# Nanobody substitutions against the septum formation inhibitor MinC

The target was the septum formation inhibitor MinC from Pseudomonadota.

Target sequence: MESARAAGLAAAPDAPPARAEAPAAEVREVVREVVHEVEVVREVPVAGPGTVVVDKPLRSGQQVYARGADLVVMAVVSFGAEVIADGNIHVYAPLRGRAIAGARGNTEARIFSTCLEPQLVSIAGIYRTTETELPDNVRGKPAQVRLDGEKLLFEPLA

Starting nanobody, numbered sequentially along the chain: QVQLVESGGGLVQAGGSLRLSCTASGRTSDIYVTAWFRQAPGKERDRVSAIMHSADTTWYHDSVKGRFTISRDNAKNTVYLQMNSLKPEDTAVYYCAADVNLRDSDGDSYDYWGQGTQVTVSS

A model of the two together, with the target as the first chain:
Amino acid sequence: MESARAAGLAAAPDAPPARAEAPAAEVREVVREVVHEVEVVREVPVAGPGTVVVDKPLRSGQQVYARGADLVVMAVVSFGAEVIADGNIHVYAPLRGRAIAGARGNTEARIFSTCLEPQLVSIAGIYRTTETELPDNVRGKPAQVRLDGEKLLFEPLA
Amino acid sequence: QVQLVESGGGLVQAGGSLRLSCTASGRTSDIYVTAWFRQAPGKERDRVSAIMHSADTTWYHDSVKGRFTISRDNAKNTVYLQMNSLKPEDTAVYYCAADVNLRDSDGDSYDYWGQGTQVTVSS
Repeated sequence: MESARAAGLAAAPDAPPARAEAPAAEVREVVREVVHEVEVVREVPVAGPGTVVVDKPLRSGQQVYARGADLVVMAVVSFGAEVIADGNIHVYAPLRGRAIAGARGNTEARIFSTCLEPQLVSIAGIYRTTETELPDNVRGKPAQVRLDGEKLLFEPLA
Repeated sequence: QVQLVESGGGLVQAGGSLRLSCTASGRTSDIYVTAWFRQAPGKERDRVSAIMHSADTTWYHDSVKGRFTISRDNAKNTVYLQMNSLKPEDTAVYYCAADVNLRDSDGDSYDYWGQGTQVTVSS
């Protein structure tokens, strides 16, 4: 594919219709695959990864993968469904299925949900299944998942 | 049920390479994660690498990062471990394991295991 972009995929159904030390450019989130940037005059921002938005429920057997991007899910991720992103994942609904953030090794990726009840969470290939209940302060509540070294931390949101 | 068969082990000189294969049969669509473990004599079994089947998301133990590469060929129901720049301390029996059941929250209890394949790295 394009040499300058991490788009080494076959054309995806909603193909984004189409980058040593990367500067920490400020990139505003965009809805879906269209990149809408607010340019900051002082610095020339490098076009960052987009944000994929899914606003329908995901049922068992369904998968969404935001390649090179963050993923925002506005509806239930049911048991047996799966959401994946190279960046962060936000689920503003019950997360009952599987969530895989930082899928290509971004250890700084996080998973956020307003109702954290997942089957599995993973960040950068470190994963935990949650057959054993999560602590009461995060289970079924607004919470985040982040990596600290090789350990997944589950923390309430404010 | 899932059955796992490892192959590709053997004797190799330090600095050499081997590719291990783990071929799955049975209800292979149930597999969420395939991992490679290794166990040297008198030591506990350690997880070396893993691949999540949904996105081919990979994980590597720090001791093998940059030297080992895990990959998956879904059409062949086979997971590979390419081992480069092998060191004598990589000597172990390597096991393929599959996690098909999310009842265990610690991630160390895999449901199905292969018989193991010996890897010996001579100096």

Every structure and binding outcome here came from computation rather than experiment.

## Trial 1: M52Y

M52Y replaced a flexible methionine in the binder's CDR2 with an aromatic ring. The starting design had no reliable placement on the target, so M52 had no assignable contacts. Relative to the start, M52Y was predicted to bind worse and was dropped. The variant could not be placed reliably either, leaving the loss unexplained.

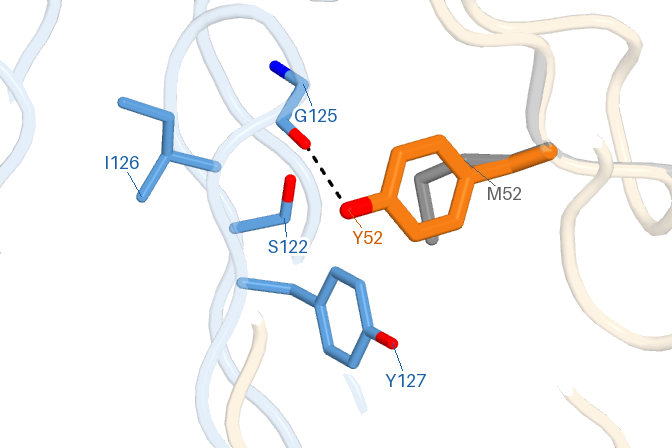
M52Y near target S122, G125, I126 and Y127, with the old binder overlaid on the new pose (old side chain gray, new orange, target residues blue). The close-ups each come from a single predicted structure, whose polar contacts are dashed; a bond that most other predictions lack is treated as absent in the text.

## Trial 2: T57L, L102Q, S105N

T57L in CDR2 came with L102Q and S105N in CDR3, all at positions with unknown contacts. On the target, the combination was a probable impairment, and the start was retained. No dependable pose emerged, and the three effects could not be separated.

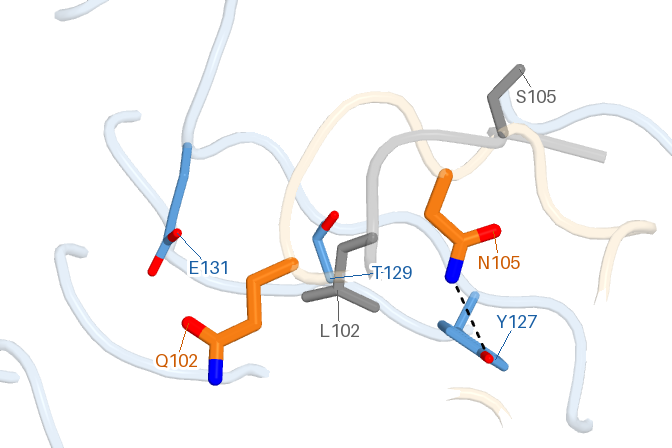
L102Q and S105N, overlaid on the old binder, near target Y127, T129 and E131.

## Trial 3: S54N, R103N

Asparagine replaced a CDR2 serine and a positively charged CDR3 arginine, neither with known partners. With S54N and R103N in place, predicted binding was about the same as for the start, and the pair was set aside. The binder's placement remained uncertain.

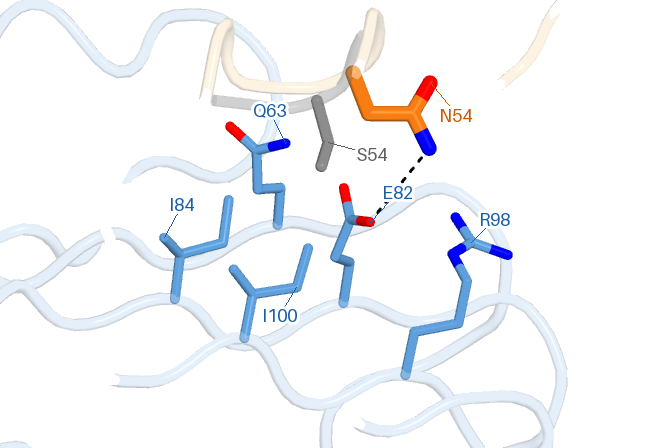
S54N near target Q63, E82, I84, R98 and I100.

## Trial 4: M52V

M52V put a short, branched side chain in place of the methionine, whose contacts were still undefined. Relative to the start, it was predicted to bind worse and was discarded. Again there was no trustworthy pose. Since both tyrosine and valine had lost ground, methionine's length and flexibility may have mattered.

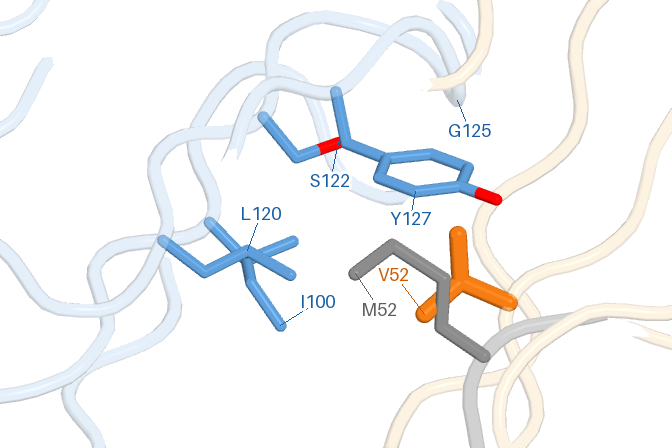
M52V near target I100, L120, S122, G125 and Y127.

## Trial 5: G107A

G107A added a methyl group to a CDR3 glycine with no established contacts. The substitution was a probable wash, so the start remained the best design so far. A107 did not engage the target consistently, which fitted the lack of effect.

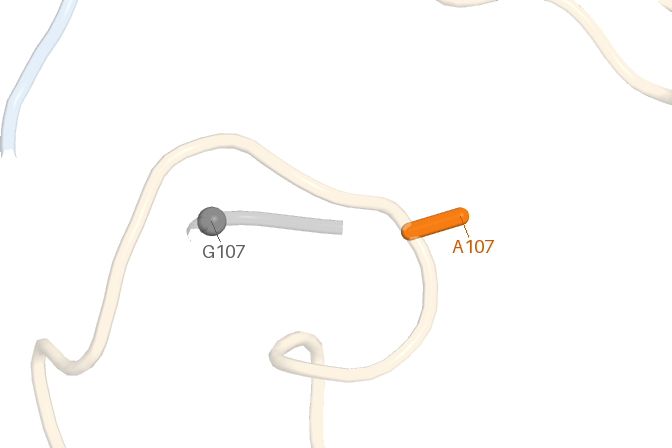
G107A, overlaid on the old binder, with no target residue close enough to draw.

## Trial 6: S105K

S105K exchanged a small CDR3 serine, its partners unknown, for a long, positively charged lysine. With it in place, predicted binding was stronger than for the start, and the variant became the best design so far. K105 only grazed target T129, too little to explain the gain. The added charge may have helped by offsetting the loop's several aspartates.

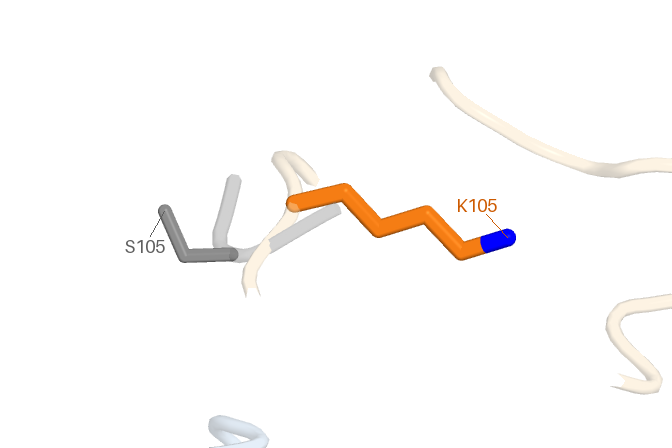
S105K, overlaid on the old binder, with no target residue near enough to show.

## Trial 7: G107Q

G107Q introduced a polar side chain where the binder's glycine had made no persistent contact. Relative to the best design so far, it was predicted to bind about the same and was not kept. Q107 found no regular partner either, which probably accounted for the tie.

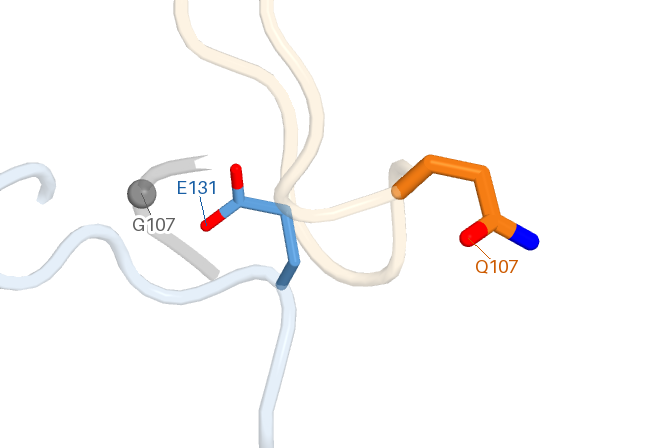
G107Q, overlaid on the old binder, near target E131.

## Trial 8: R103E

R103E reversed the charge of a CDR3 residue that had brushed target E131. On the target, this was a probable wash, and R103 stayed. E103 rested against target F79, while binder L102 lost its packing with target R98. These changes may have cancelled, and the arginine's charge did not appear essential.

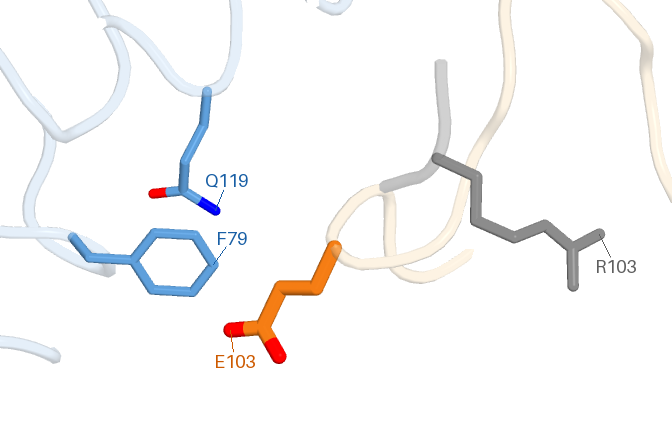
R103E, overlaid on the old binder, near target F79 and Q119.

## Trial 9: T57V

T57V swapped a CDR2 hydroxyl for a methyl. The threonine had lain against target A103 and hydrogen-bonded to its backbone. With valine in place, predicted binding was stronger than for the best design so far, and T57V was carried forward.

V57 kept the packing with target A103 without the hydrogen bond, and the binder repositioned. Binder M52 now met target Y127, and binder L102 traded its contact with target R98 for a backbone hydrogen bond to target T129. A compact nonpolar group probably suited this greasy patch, though the new seating may also have contributed. The leucine of trial 2 had never been tested alone, so it set no size limit.

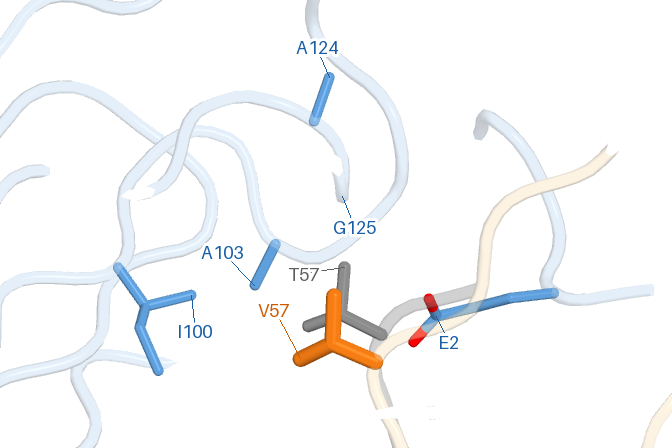
T57V near target I100, A103, A124 and G125.

## Trial 10: D106G

D106G removed an acidic CDR3 side chain that had no lasting contact with the target. Relative to the best design so far, it was predicted to bind better and was adopted. G106 also stayed clear of the target. The binder moved, and its L102 lost the backbone hydrogen bond to target T129. The contacts did not explain the gain, which may have come from greater loop freedom or less negative charge.

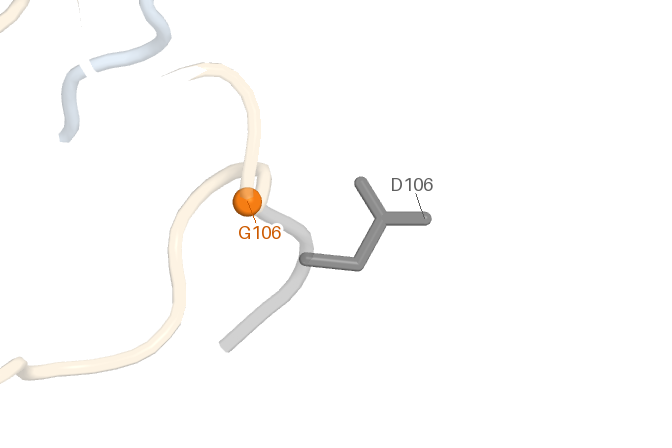
D106G, overlaid on the old binder, with no target residue within drawing range.

## Trial 11: V33G, Y110H

V33G in CDR1 was paired with Y110H in CDR3. Binder V33 had pressed against target Y127, and binder Y110 had skimmed the same residue. The pair was a probable impairment and was not retained. In the altered pose, G33 made only faint contact with target Y127, and H110 made none consistently. Stripping nonpolar cover from that ring was a plausible cause, although neither substitution was isolated.

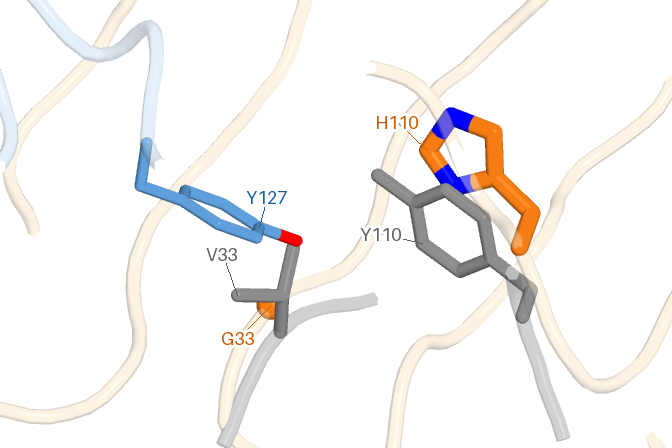
V33G and Y110H beside target Y127.

## Trial 12: T58I, G107Q, D108Y

T58I in CDR2 was combined with G107Q and D108Y in CDR3. The old residues had made only glancing contacts: T58 with target A103, A124 and G125, G107 with target T129, and D108 with target R128 and T129. With all three substitutions in place, predicted binding was stronger, and this became the best design so far.

Q107 hydrogen-bonded to the backbone of target E150, Y108 lightly met target I126 and E150, and I58 still grazed target A103 and A124. CDR3 may have gained a foothold at that glutamate, helped by losing another negative charge. G107Q alone had made no difference in an earlier background, so any benefit from it probably depended on other substitutions.

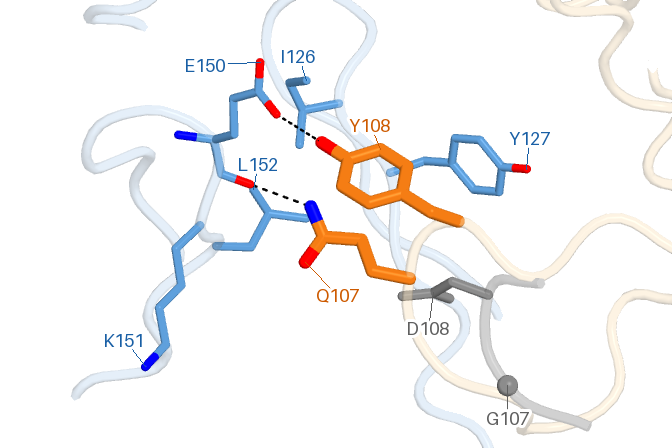
G107Q and D108Y, overlaid on the old binder, near target I126, Y127, E150, K151 and L152.

## Trial 13: S54T, D104S

S54T added a methyl to the CDR2 serine that had hydrogen-bonded to target E82. D104S neutralized a CDR3 aspartate in marginal contact with target E131. Relative to the best design so far, the pair was predicted to bind better, and both were kept.

T54 hydrogen-bonded to target Q63 and E82 and also nestled against the latter. The backbone of S104 hydrogen-bonded to target T129. As the binder resettled, its M52 gained packing with target L120, and its D99 with target Y127. Threonine probably offered a useful hydroxyl with extra bulk, while serine may have relieved repulsion from target E131. Neither could be credited alone.

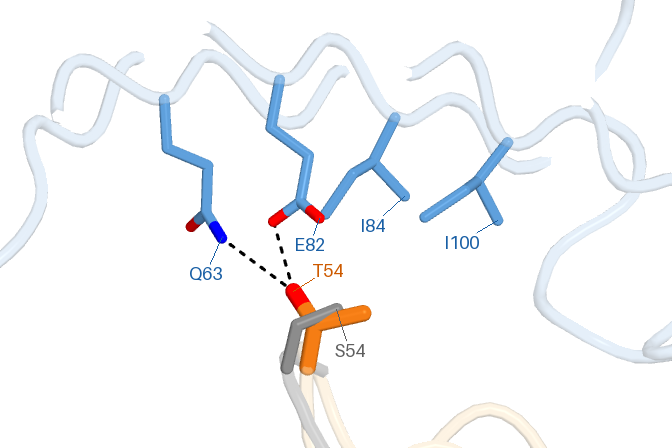
S54T, overlaid on the old binder, near target Q63, E82, I84 and I100.

## Trial 14: T54D

T54D placed a carboxylate where the binder's threonine had hydrogen-bonded to target Q63 and E82. On the target, it was a probable impairment, and a large one, so T54 stayed. The variant no longer had a reliable pose. Aspartate cannot normally donate a side-chain hydrogen bond, and it likely repelled target E82.

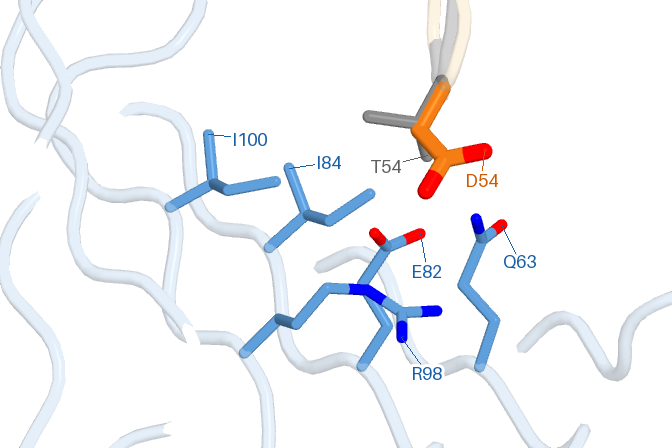
T54D, laid onto the earlier design's pose, near target Q63, E82, I84, R98 and I100.

## Trial 15: Y32V

Y32V shortened a CDR1 tyrosine that had hydrogen-bonded to target E82 and lain against target R98 and L120. With valine in place, predicted binding was far weaker than for the best design so far, and Y32 was retained.

V32 had no stable target contact, and the binder rearranged. Its R103 and the backbone of its S104 engaged target E131, and its Q107 met target R128, but these additions did not compensate. Valine probably failed because it lacked both the ring's reach and the hydroxyl.

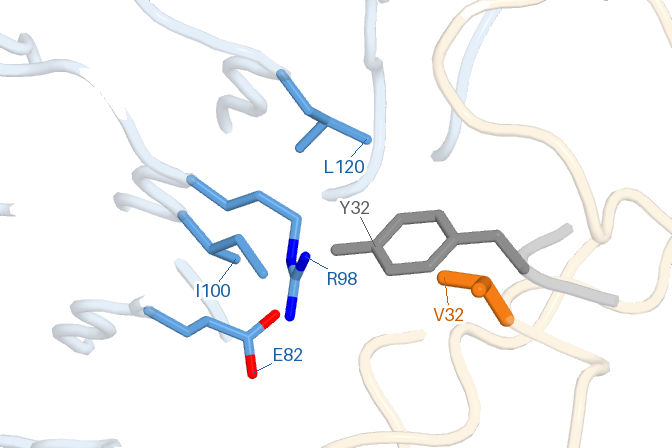
Y32V near target E82, R98, I100 and L120.

## Trial 16: T54Q, Y110V

T54Q lengthened the CDR2 residue that had bridged target Q63 and E82, and Y110V shrank the CDR3 tyrosine at the edge of target Y127. Relative to the best design so far, the pair was predicted to bind far worse and was dropped.

Q54 still bonded to and leaned on target E82 but lost target Q63, and V110 had no regular contact. The binder was displaced, with both M52 and L102 losing target L120. Glutamine may have been too long for the site, but losing the tyrosine could also have been responsible.

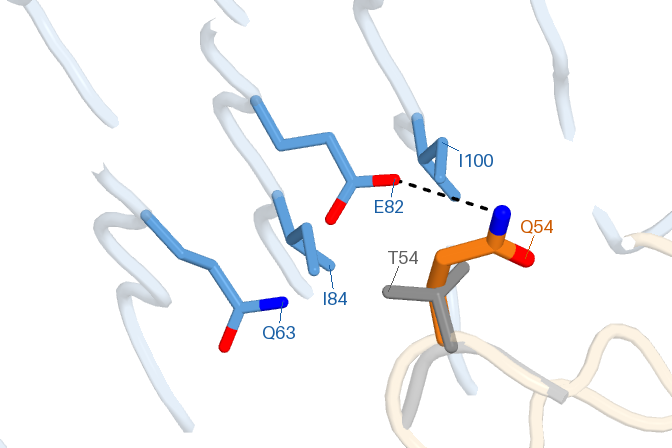
T54Q near target Q63, E82, I84 and I100.

## The final design

The overall best came from trial 13 and carried S54T, T57V, T58I, D104S, S105K, D106G, G107Q and D108Y. It was predicted to bind far better than the start, with a confidently modelled interface.

Final sequence: QVQLVESGGGLVQAGGSLRLSCTASGRTSDIYVTAWFRQAPGKERDRVSAIMHTADVIWYHDSVKGRFTISRDNAKNTVYLQMNSLKPEDTAVYYCAADVNLRSKGQYSYDYWGQGTQVTVSS

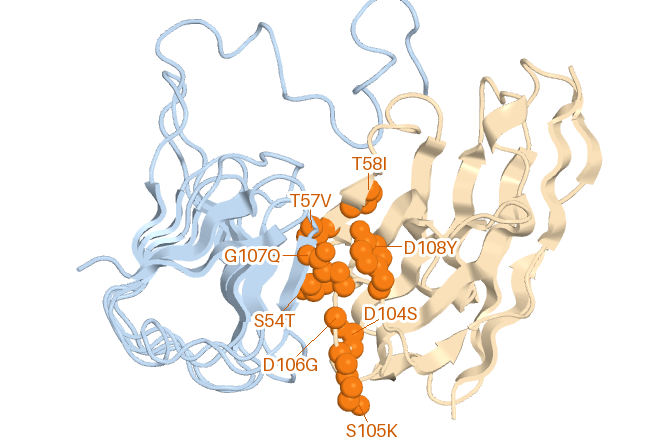
The final complex, with the target pale blue, the binder pale orange and side chains that differ from the start as orange spheres.

## What the predictions favored

The modelled site consisted of MinC strands and neighboring loops. Around target E82, the predictions favored neutral hydrogen-bond donors: a tyrosine at binder position 32 that also covered target R98 and L120, and a short hydroxyl-bearing threonine at 54 that also reached target Q63.

The nonpolar surface called for matching side chains. Binder M52 lay against target I100, L120 and S122, and binder V57 against target I100 and A103. Binder V33 covered target Y127, which also hydrogen-bonded to binder D99. Binder A55 met target Y65, binder W59 met target G125, I126 and E150, and binder L102 met target Q119, L120 and T129. These last four binder positions were never varied alone.

In CDR3, the predictions favored fewer acidic residues across positions 104 to 108. The S104 backbone bonded to target T129, and the neutral, polar Q107 and Y108 bonded to target E150.

The changes to avoid were a negative charge at binder position 54, valine in place of Y32, and tyrosine or valine in place of M52. Shrinking V33, lengthening T54 to glutamine and replacing Y110 were also suspect, though their predicted losses came only in combinations.